The surface this nanobody covers on RuvC, the bacterial endonuclease that resolves Holliday junctions, is the edge of a β-sheet and its neighbouring helices and loops, where hydrophobic side chains lie beside acidic ones.

Target: MIILGIDPGLSLTGWGVVEAFSRDKVNPLQYGCIKTMPSVPLIQRLQTINTKLQSVIDKYKPEVASIEELFFFKATKSIAAVGQTRGAIILTASLNKIPLFEYNPKSVKTALTGYGSADKYQMQRIVKTFLRLKEIPKPDDAADALAIAVCHVNTINWNANNNNNASVFLKNKVFKESAKPNLLKKLFSL

Starting nanobody: EVQLVESGGGLVEAGGSLRLSCVASGLTFSTNSSAWFRQVPGQEREFVSHIRRGGSYIYYADSVKGRFTISRDNAKNAMYLQMNELKPDDTAVYYCAAVFGVLYGGHKPKYFAFWGQGTQVTVSS

Modelled complex:
Amino acid sequence: MIILGIDPGLSLTGWGVVEAFSRDKVNPLQYGCIKTMPSVPLIQRLQTINTKLQSVIDKYKPEVASIEELFFFKATKSIAAVGQTRGAIILTASLNKIPLFEYNPKSVKTALTGYGSADKYQMQRIVKTFLRLKEIPKPDDAADALAIAVCHVNTINWNANNNNNASVFLKNKVFKESAKPNLLKKLFSL
Amino acid sequence: EVQLVESGGGLVEAGGSLRLSCVASGLTFSTNSSAWFRQVPGQEREFVSHIRRGGSYIYYADSVKGRFTISRDNAKNAMYLQMNELKPDDTAVYYCAAVFGVLYGGHKPKYFAFWGQGTQVTVSS
């Protein structure tokens, strides 16, 4: 399963592509950022984000996309710009018939570390170790995008991804107990 | 642990009504995506309806639109399917499904991580 993680930002949108074979077998394919300059009109900045995401989609053929939830109760000019960027990203995914999953920041942290209060450096180190990267991805937005993609891997019921749904349903009770987010940490001695 | 429990299935004559219920534990319907699916033996699960966090985004399969209504009770952490004007073709096992996060665009069974055990709906002609 190929997953595209996206960290929206009008000036800097992070993206990361992983190939997941199971909860524990996830390979990084590529990551990067889309940069747009504040001196460029908004319409052109959104077009650039759409065009460059389309190129990533064309190259990697992701089956799903994942983004982080927007905090809607804190009104700033950056929240409006992020909202516009998210709209462009959602539209891009929709036009390519790619389902898009939205996760809150606490769920992303819990999926990677087993607790919702992990700091940014803990998140980045876990992403590096889990994906077997030589270095922490730069810029930080690319690392954040990879974290969002890994969050989706950890929320999938891997036993539910086949046509035998009755047996997978009966295992819902066992799924939570056996599929802990901290399994990644154990595997890599973190 | 996530657990989804359906109820409200049964036998009903064509043109009748049923209300299905799904109660969740370990997952909150008001903050996640949840859906109804149905299955006839020997066929793949068919999408029926999807409700997102907040309840402002509701989608129905064309075959049930105008006859079925999805709803929630957040205080009970319950999801409902009101089925009116039932037809023999609506005969199936109905499943409650959910996933952590909010799902945009996807209506396939593989996008939902958690499933109820199903409730039988039989519509006699």
């Amino acid at each position: 399963m190929i997953i595209l993680g996206i960290d929206p930002g009008l000036s800097l949108t992070g993206w990361g592509v992983v190939e997941a074979f199971s909860r524990d077998k996830v390979n990084p394919l590529q990551y990067g950022c889309i940069k747009t300059m504040p001196s460029v009109p908004l319409i052109q900045r959104l077009q650039t984000i759409n065009t460059k995401l389309q190129s990533v989609i064309d190259k990697y053929k992701p089956e799903v996309a994942s983004i982080e939830e927007l905090f809607f109760f804190k009104a700033t000019k950056s929240i409006a710009a992020v909202g516009q960027t998210r709209g462009a990203i959602i539209l891009t995914a929709s036009l390519n018939k790619i389902p898009l999953f939205e996760y809150n920041p606490k769920s992303v942290k819990t999926a990677l570390t087993g607790y919702g209060s992990a700091d940014k450096y803990q998140m980045q180190r876990i992403v590096k170790t889990f994906l077997r990267l030589k270095e922490i991805p730069k810029p930080d937005d690319a690392a954040d995008a990879l974290a969002i993609a890994v969050c989706h891997v950890n929320t999938i019921n891997w036993n539910a991804n086949n046509n035998n749904n009755a047996s997978v349903f009966l295992k819902n009770k066992v799924f939570k107990e056996s599929a802990k987010p901290n399994l990644l940490k154990k595997l890599f001695s973190l | 642990e996530v657990q989804l429990v359906e109820s409200g299935g049964g036998l009903v004559e064509a043109g009748g009504s049923l209300r299905l219920s799904c109660v969740a534990s370990g997952l909150t319907f008001s903050t996640n995506s949840s859906a109804w699916f149905r299955q006839v033996p020997g066929q793949e699960r068919e999408f029926v309806s999807h409700i997102r966090r907040g309840g402002s985004y509701i989608y129905y399969a064309d075959s049930v639109k105008g006859r079925f209504t999805i709803s929630r009770d957040n205080a009970k952490n319950a999801m409902y399917l009101q089925m009116n004007e039932l037809k023999p073709d609506d005969t199936a096992v109905y499943y409650c499904a959910a996933v952590f996060g909010v799902l945009y665009g996807g209506h396939k069974p593989k996008y939902f991580a958690f499933w109820g055990q199903g409730t039988q709906v039989t519509v006699s002609s």

Numbering is sequential along each chain and follows no antibody scheme. At the start, binder CDR3 runs along the target strand from L100 to Y103, while R53 in CDR2 forms salt bridges with target E69 and E102. All structures and binding outcomes here are computational estimates, and none has been measured. Each mutant is compared with the parent sequence, meaning the best design up to that point.

## Mutant 1: V102Q and K110Y

With V102Q and K110Y in CDR3, the predicted association with the target deteriorates. In the parent sequence, binder V102 makes a main-chain hydrogen bond with target E102, while binder K110 only grazes target E63. The mutant cannot be placed reliably, so neither substitution can be singled out, and both are dropped.

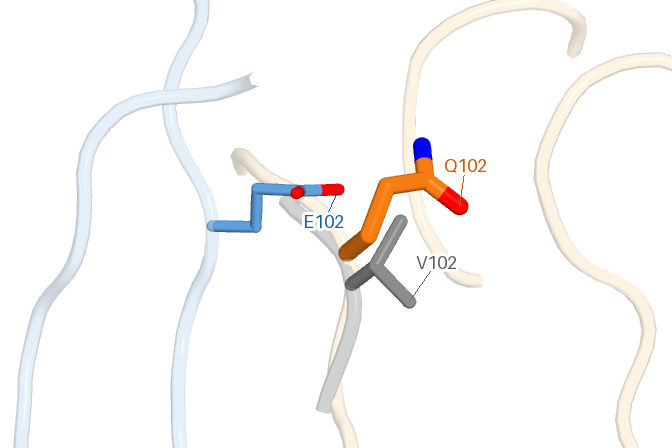
V102Q beside target E102, with the old side chain gray, the new one orange and target residues blue. Throughout, dashed lines are the polar contacts of just the one model drawn; some don't hold up in repeat predictions, and the text doesn't count them.

## Mutant 2: G101I

The G101I mutant is predicted to engage the target less strongly than the parent sequence does. This CDR3 glycine lightly touches target E102 and Y103, and with isoleucine no dependable binding geometry emerges. A branched side chain may not fit so near the strand, or the loop may need glycine's backbone freedom.

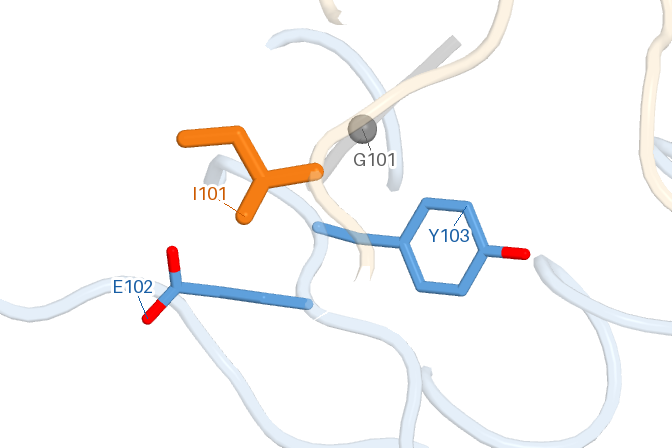
G101I beside target E102 and Y103.

## Mutant 3: V102P and Y104I

The V102P, Y104I mutant loses a great deal of predicted affinity. Binder V102 and Y104 pair through their backbones with target E102 and L100, respectively, and the tyrosine also lies against both and hydrogen-bonds to E102. Proline has no amide hydrogen and isoleucine no ring or hydroxyl, so either could undo this arrangement, but the mutant's placement is too uncertain to say which.

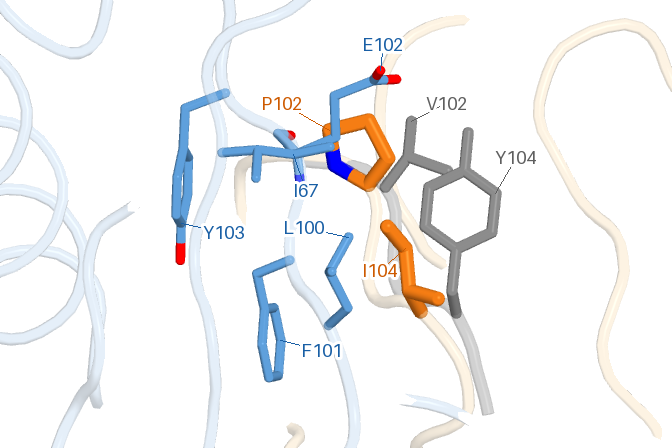
V102P and Y104I, overlaid on the parent's pose, with target I67 and L100 to Y103.

## Mutant 4: R53G and F100W

With R53G in CDR2 and F100W in CDR3, the modelled association seems to hold. Glycine gives up the salt bridges to target E69 and E102, while tryptophan rests on target T155, where phenylalanine only brushed target Y103. The binder shifts, and its F114 leaves target N172. A gain may be offsetting a loss, and the parent sequence stays unchanged.

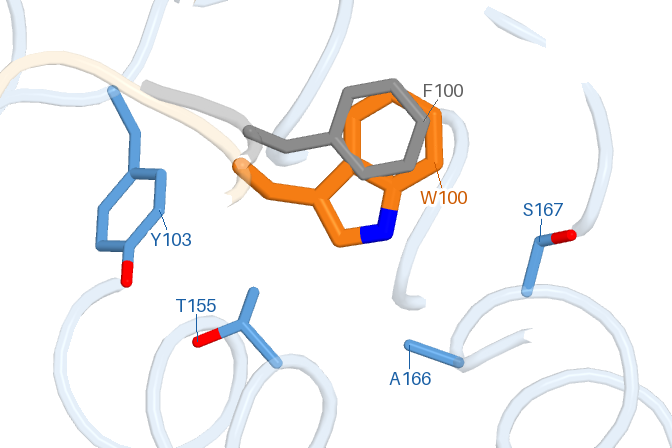
F100W with target Y103, T155, A166 and S167.

## Mutant 5: F100I

The F100I mutant gains predicted affinity. In place of phenylalanine's glancing contact, isoleucine nestles against target Y103, T155 and F175, and binder A113 now meets target I156. The compact, branched side chain probably fits this largely nonpolar patch better than the phenyl ring does. This mutant becomes the parent sequence.

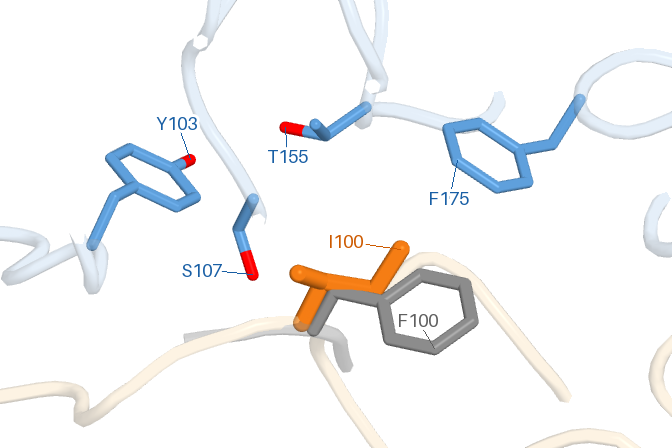
F100I with target Y103, S107, T155 and F175.

## Mutant 6: R52L and F114L

The R52L, F114L mutant gains affinity in the prediction. Position 52 in CDR2 makes no lasting target contact as either residue. In CDR3, F114 lay against target N172 and F175, whereas L114 meets F188 on a target helix. The binder repositions, and its I100 parts from target F175. The new hydrophobic pairing is a plausible cause, but an indirect effect of R52L cannot be excluded. Both substitutions are carried forward.

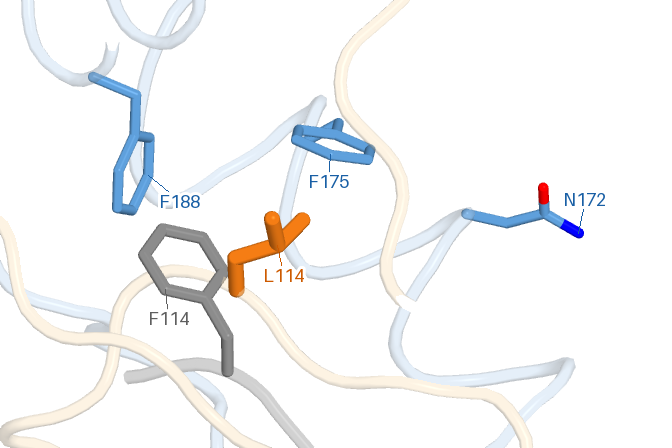
F114L with target N172, F175 and F188.

## Mutant 7: L103Y

With L103Y in CDR3, the computed association deteriorates. Leucine and tyrosine both lean on target F101, and binder I100 even regains target F175, so the contacts do not explain the decline. The parent sequence keeps its leucine.

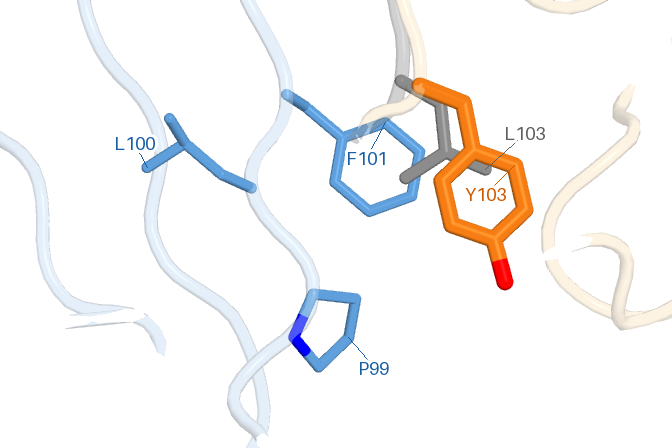
L103Y beside target P99, L100 and F101.

## Mutant 8: S30N

The S30N mutant is expected to engage the target about as strongly as the parent sequence does. Neither residue at this CDR1 position holds on to the target, so exchanging one small polar side chain for another presumably matters little. The substitution is not kept.

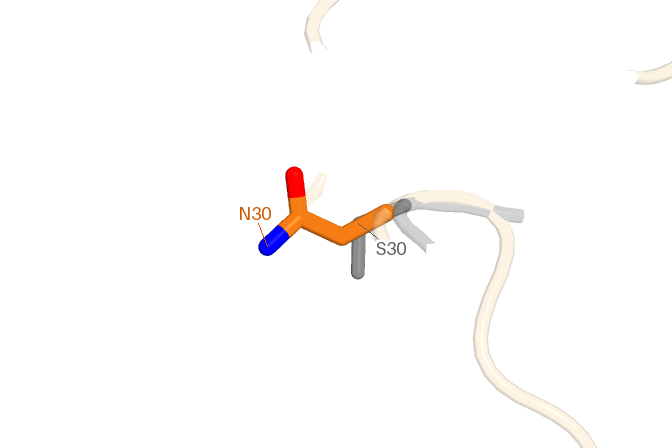
S30N, with no target residue near enough to draw.

## Mutant 9: L103E

The L103E mutant loses predicted affinity. Glutamate still lies against target F101, as leucine did, and binder N32 gains a hydrogen bond to the backbone of target F188. The likely cost is a carboxylate partly shielded from water beside a nonpolar ring. The parent sequence stands.

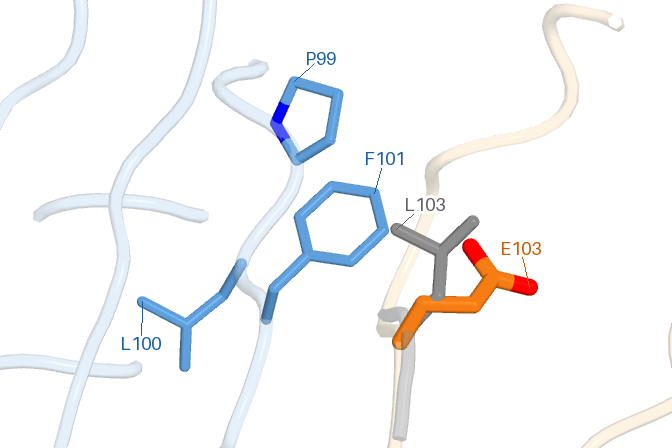
L103E beside target P99, L100 and F101.

## Mutant 10: F112V

With F112V in CDR3, the predicted association deteriorates sharply. Binder F112 hardly reaches target N157, yet with valine the nanobody finds no convincing position. So marginal a contact cannot account for this. The ring may instead brace CDR3 against the body of the nanobody, and it is retained.

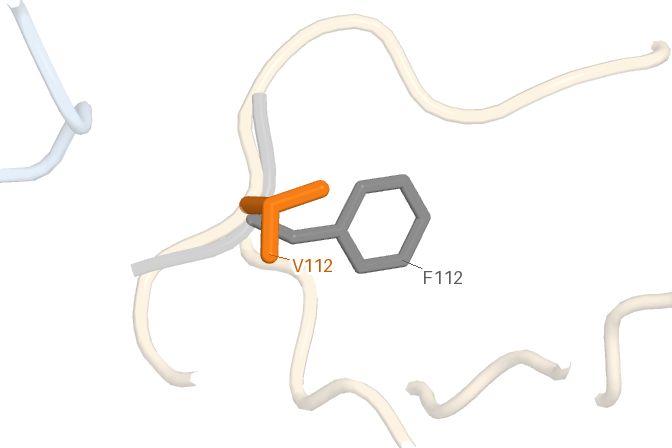
F112V overlaid on the parent's pose, with no target residue near enough to draw.

## Mutant 11: L103Y and K108D

The L103Y, K108D mutant is predicted to engage the target more strongly than the parent sequence does. Tyrosine now covers target P99 as well as the F101 that leucine touched. Further along CDR3, K108 had a salt bridge with target E63, whereas D108 makes no stable contact. Binder R53 settles against target E69, and binder Y111 against target M1.

Since L103Y alone fared worse on this same parent, K108D makes the difference when tyrosine is present. Perhaps releasing the salt bridge lets the loop seat the larger ring. Both substitutions enter the parent sequence.

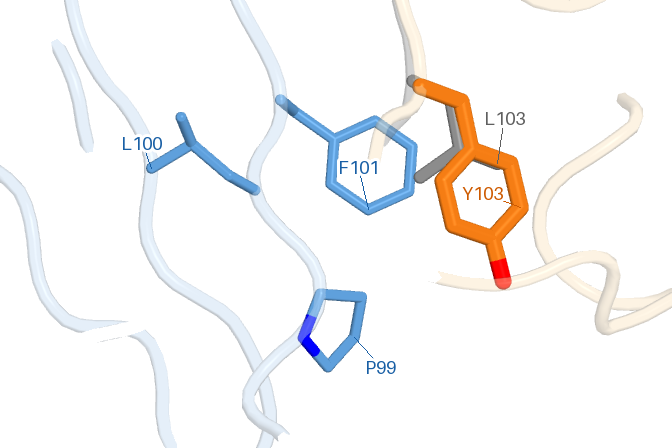
L103Y in the double mutant, beside target P99, L100 and F101.

## Mutant 12: S30N and T31S

The S30N, T31S mutant roughly keeps its predicted affinity. In CDR1, position 30 stays clear of the target, and position 31 skims target L190 as either threonine or serine. These conservative substitutions at the rim appear to alter little, and neither is adopted.

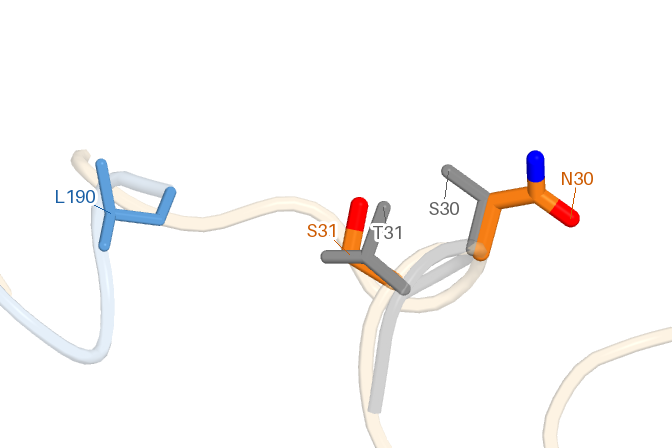
T31S and S30N with target L190.

## Mutant 13: S30N and S34N

With S30N and S34N, the computed association seems to hold. Neither CDR1 position has a persistent target contact before or after. Binder R53 loses its close packing with target E69, at no evident net cost. The parent sequence is unchanged.

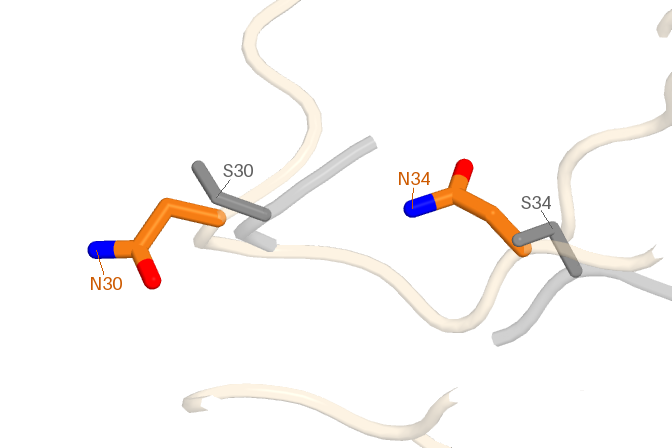
S30N and S34N, with no target residue near enough to draw.

## Mutant 14: S34N

The S34N mutant is modelled as engaging the target about as strongly as the parent sequence does. The binder moves, but asparagine, like serine, finds no steady partner on the target. This agrees with the preceding double mutant, and serine stays.

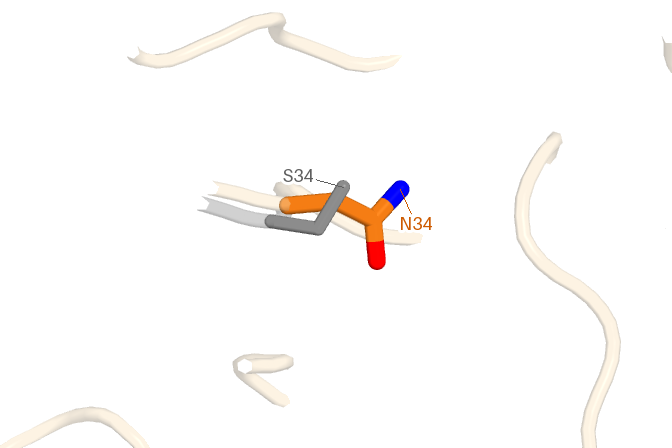
S34N, with no target residue near enough to draw.

## Mutant 15: T31S and Y103L

The T31S, Y103L mutant loses predicted affinity. Leucine keeps target F101 but not P99, and binder position 31 loses its faint touch on target L190. As the binder shifts, its R53 loses both its packing with target E69 and its salt bridge to E102, and its Y111 leaves target M1. Binder K110 instead meets M1 and makes a main-chain hydrogen bond with target N157. Because T31S was tolerated alongside S30N, Y103L is the likelier cause. Neither is kept.

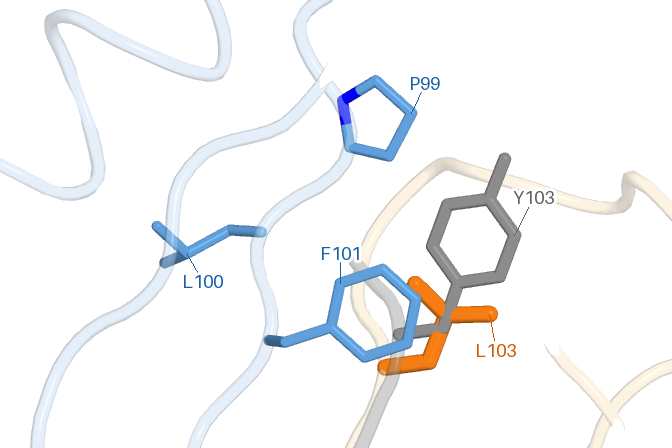
Y103L beside target P99, L100 and F101.

## Mutant 16: Y103R

With Y103R, the predicted association deteriorates greatly. Arginine retains target F101 but loses P99, and binder R53, K110 and Y111 rearrange their contacts as in the preceding mutant. Similar contacts with a larger decline suggest an added penalty for charge on this nonpolar patch, consistent with the earlier glutamate. Tyrosine remains.

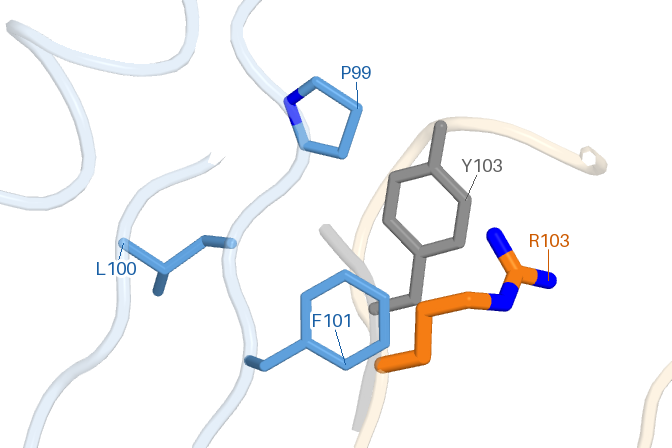
Y103R beside target P99, L100 and F101.

## Mutant 17: F29L

The F29L mutant is expected to engage the target less strongly than the parent sequence does. Neither residue makes a sustained target contact, so the contacts offer no direct explanation, although the binder does shift. Phenylalanine here commonly tucks into the domain and supports CDR1, which leucine may do less well. The substitution is dropped.

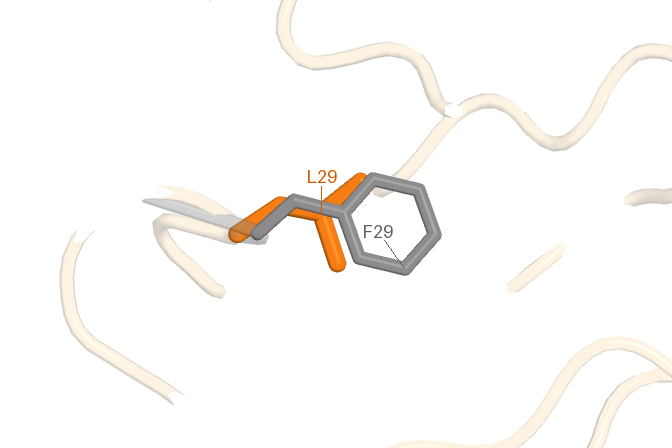
F29L, with no target residue near enough to draw.

## Mutant 18: G26A and N32T

The G26A, N32T mutant loses much of its predicted affinity. In the parent's CDR1, G26 brushes target F188 and S189, and N32 brushes F188. Neither replacement maintains those contacts, and framework V2 comes away from target K185. An altered CDR1 shape may fit this helix poorly, but the two substitutions cannot be judged separately, and neither is kept.

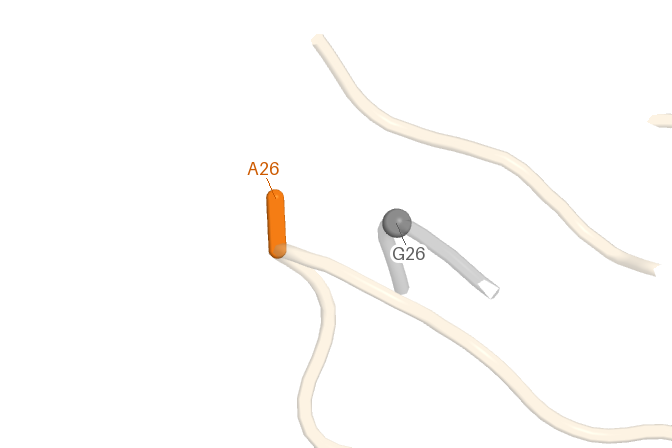
G26A, with no target residue near enough to draw.

## The resulting design and what the target favors

The best design is mutant 11, which carries R52L, F100I, L103Y, K108D and F114L. It is predicted to bind far better than the starting nanobody, with moderate confidence in the modelled interface.

Final nanobody: EVQLVESGGGLVEAGGSLRLSCVASGLTFSTNSSAWFRQVPGQEREFVSHILRGGSYIYYADSVKGRFTISRDNAKNAMYLQMNELKPDDTAVYYCAAVIGVYYGGHDPKYFALWGQGTQVTVSS

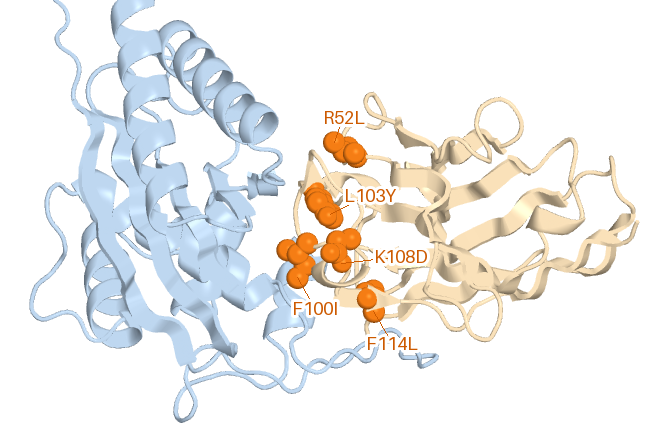
The whole final complex, with the target pale blue, the binder pale orange and side chains that differ from the start as orange spheres.

The predictions favor a CDR3 that pairs with the target's strand, through the backbones of binder V102 and Y104 against target E102 and L100, with the Y104 side chain adding packing and a hydrogen bond. Hydrophobic and aromatic side chains surround this pairing. Binder V99, Y103 and Y111 gather around target F101, and Y111 also reaches target M1, V64 and H152. At binder position 103, tyrosine is favored together with D108, whereas leucine does better with K108.

A second patch centers on target F188, which is met by binder V2, L27, I100, A113 and L114. Aliphatic side chains appear to suit it, with the clearest evidence for I100, which also contacts target T155 and L187. Binder R53 supplies a positive charge for target E69 and E102, although its contribution is never isolated.

The predictions disfavor a charge of either sign at binder position 103, isoleucine in place of G101, and smaller side chains at F29 or F112, despite how little these phenylalanines touch the target. The paired substitutions also argue for leaving binder V102, Y104, G26 and N32 alone, while the small polar exchanges at binder positions 30, 31 and 34 offer no predicted gain.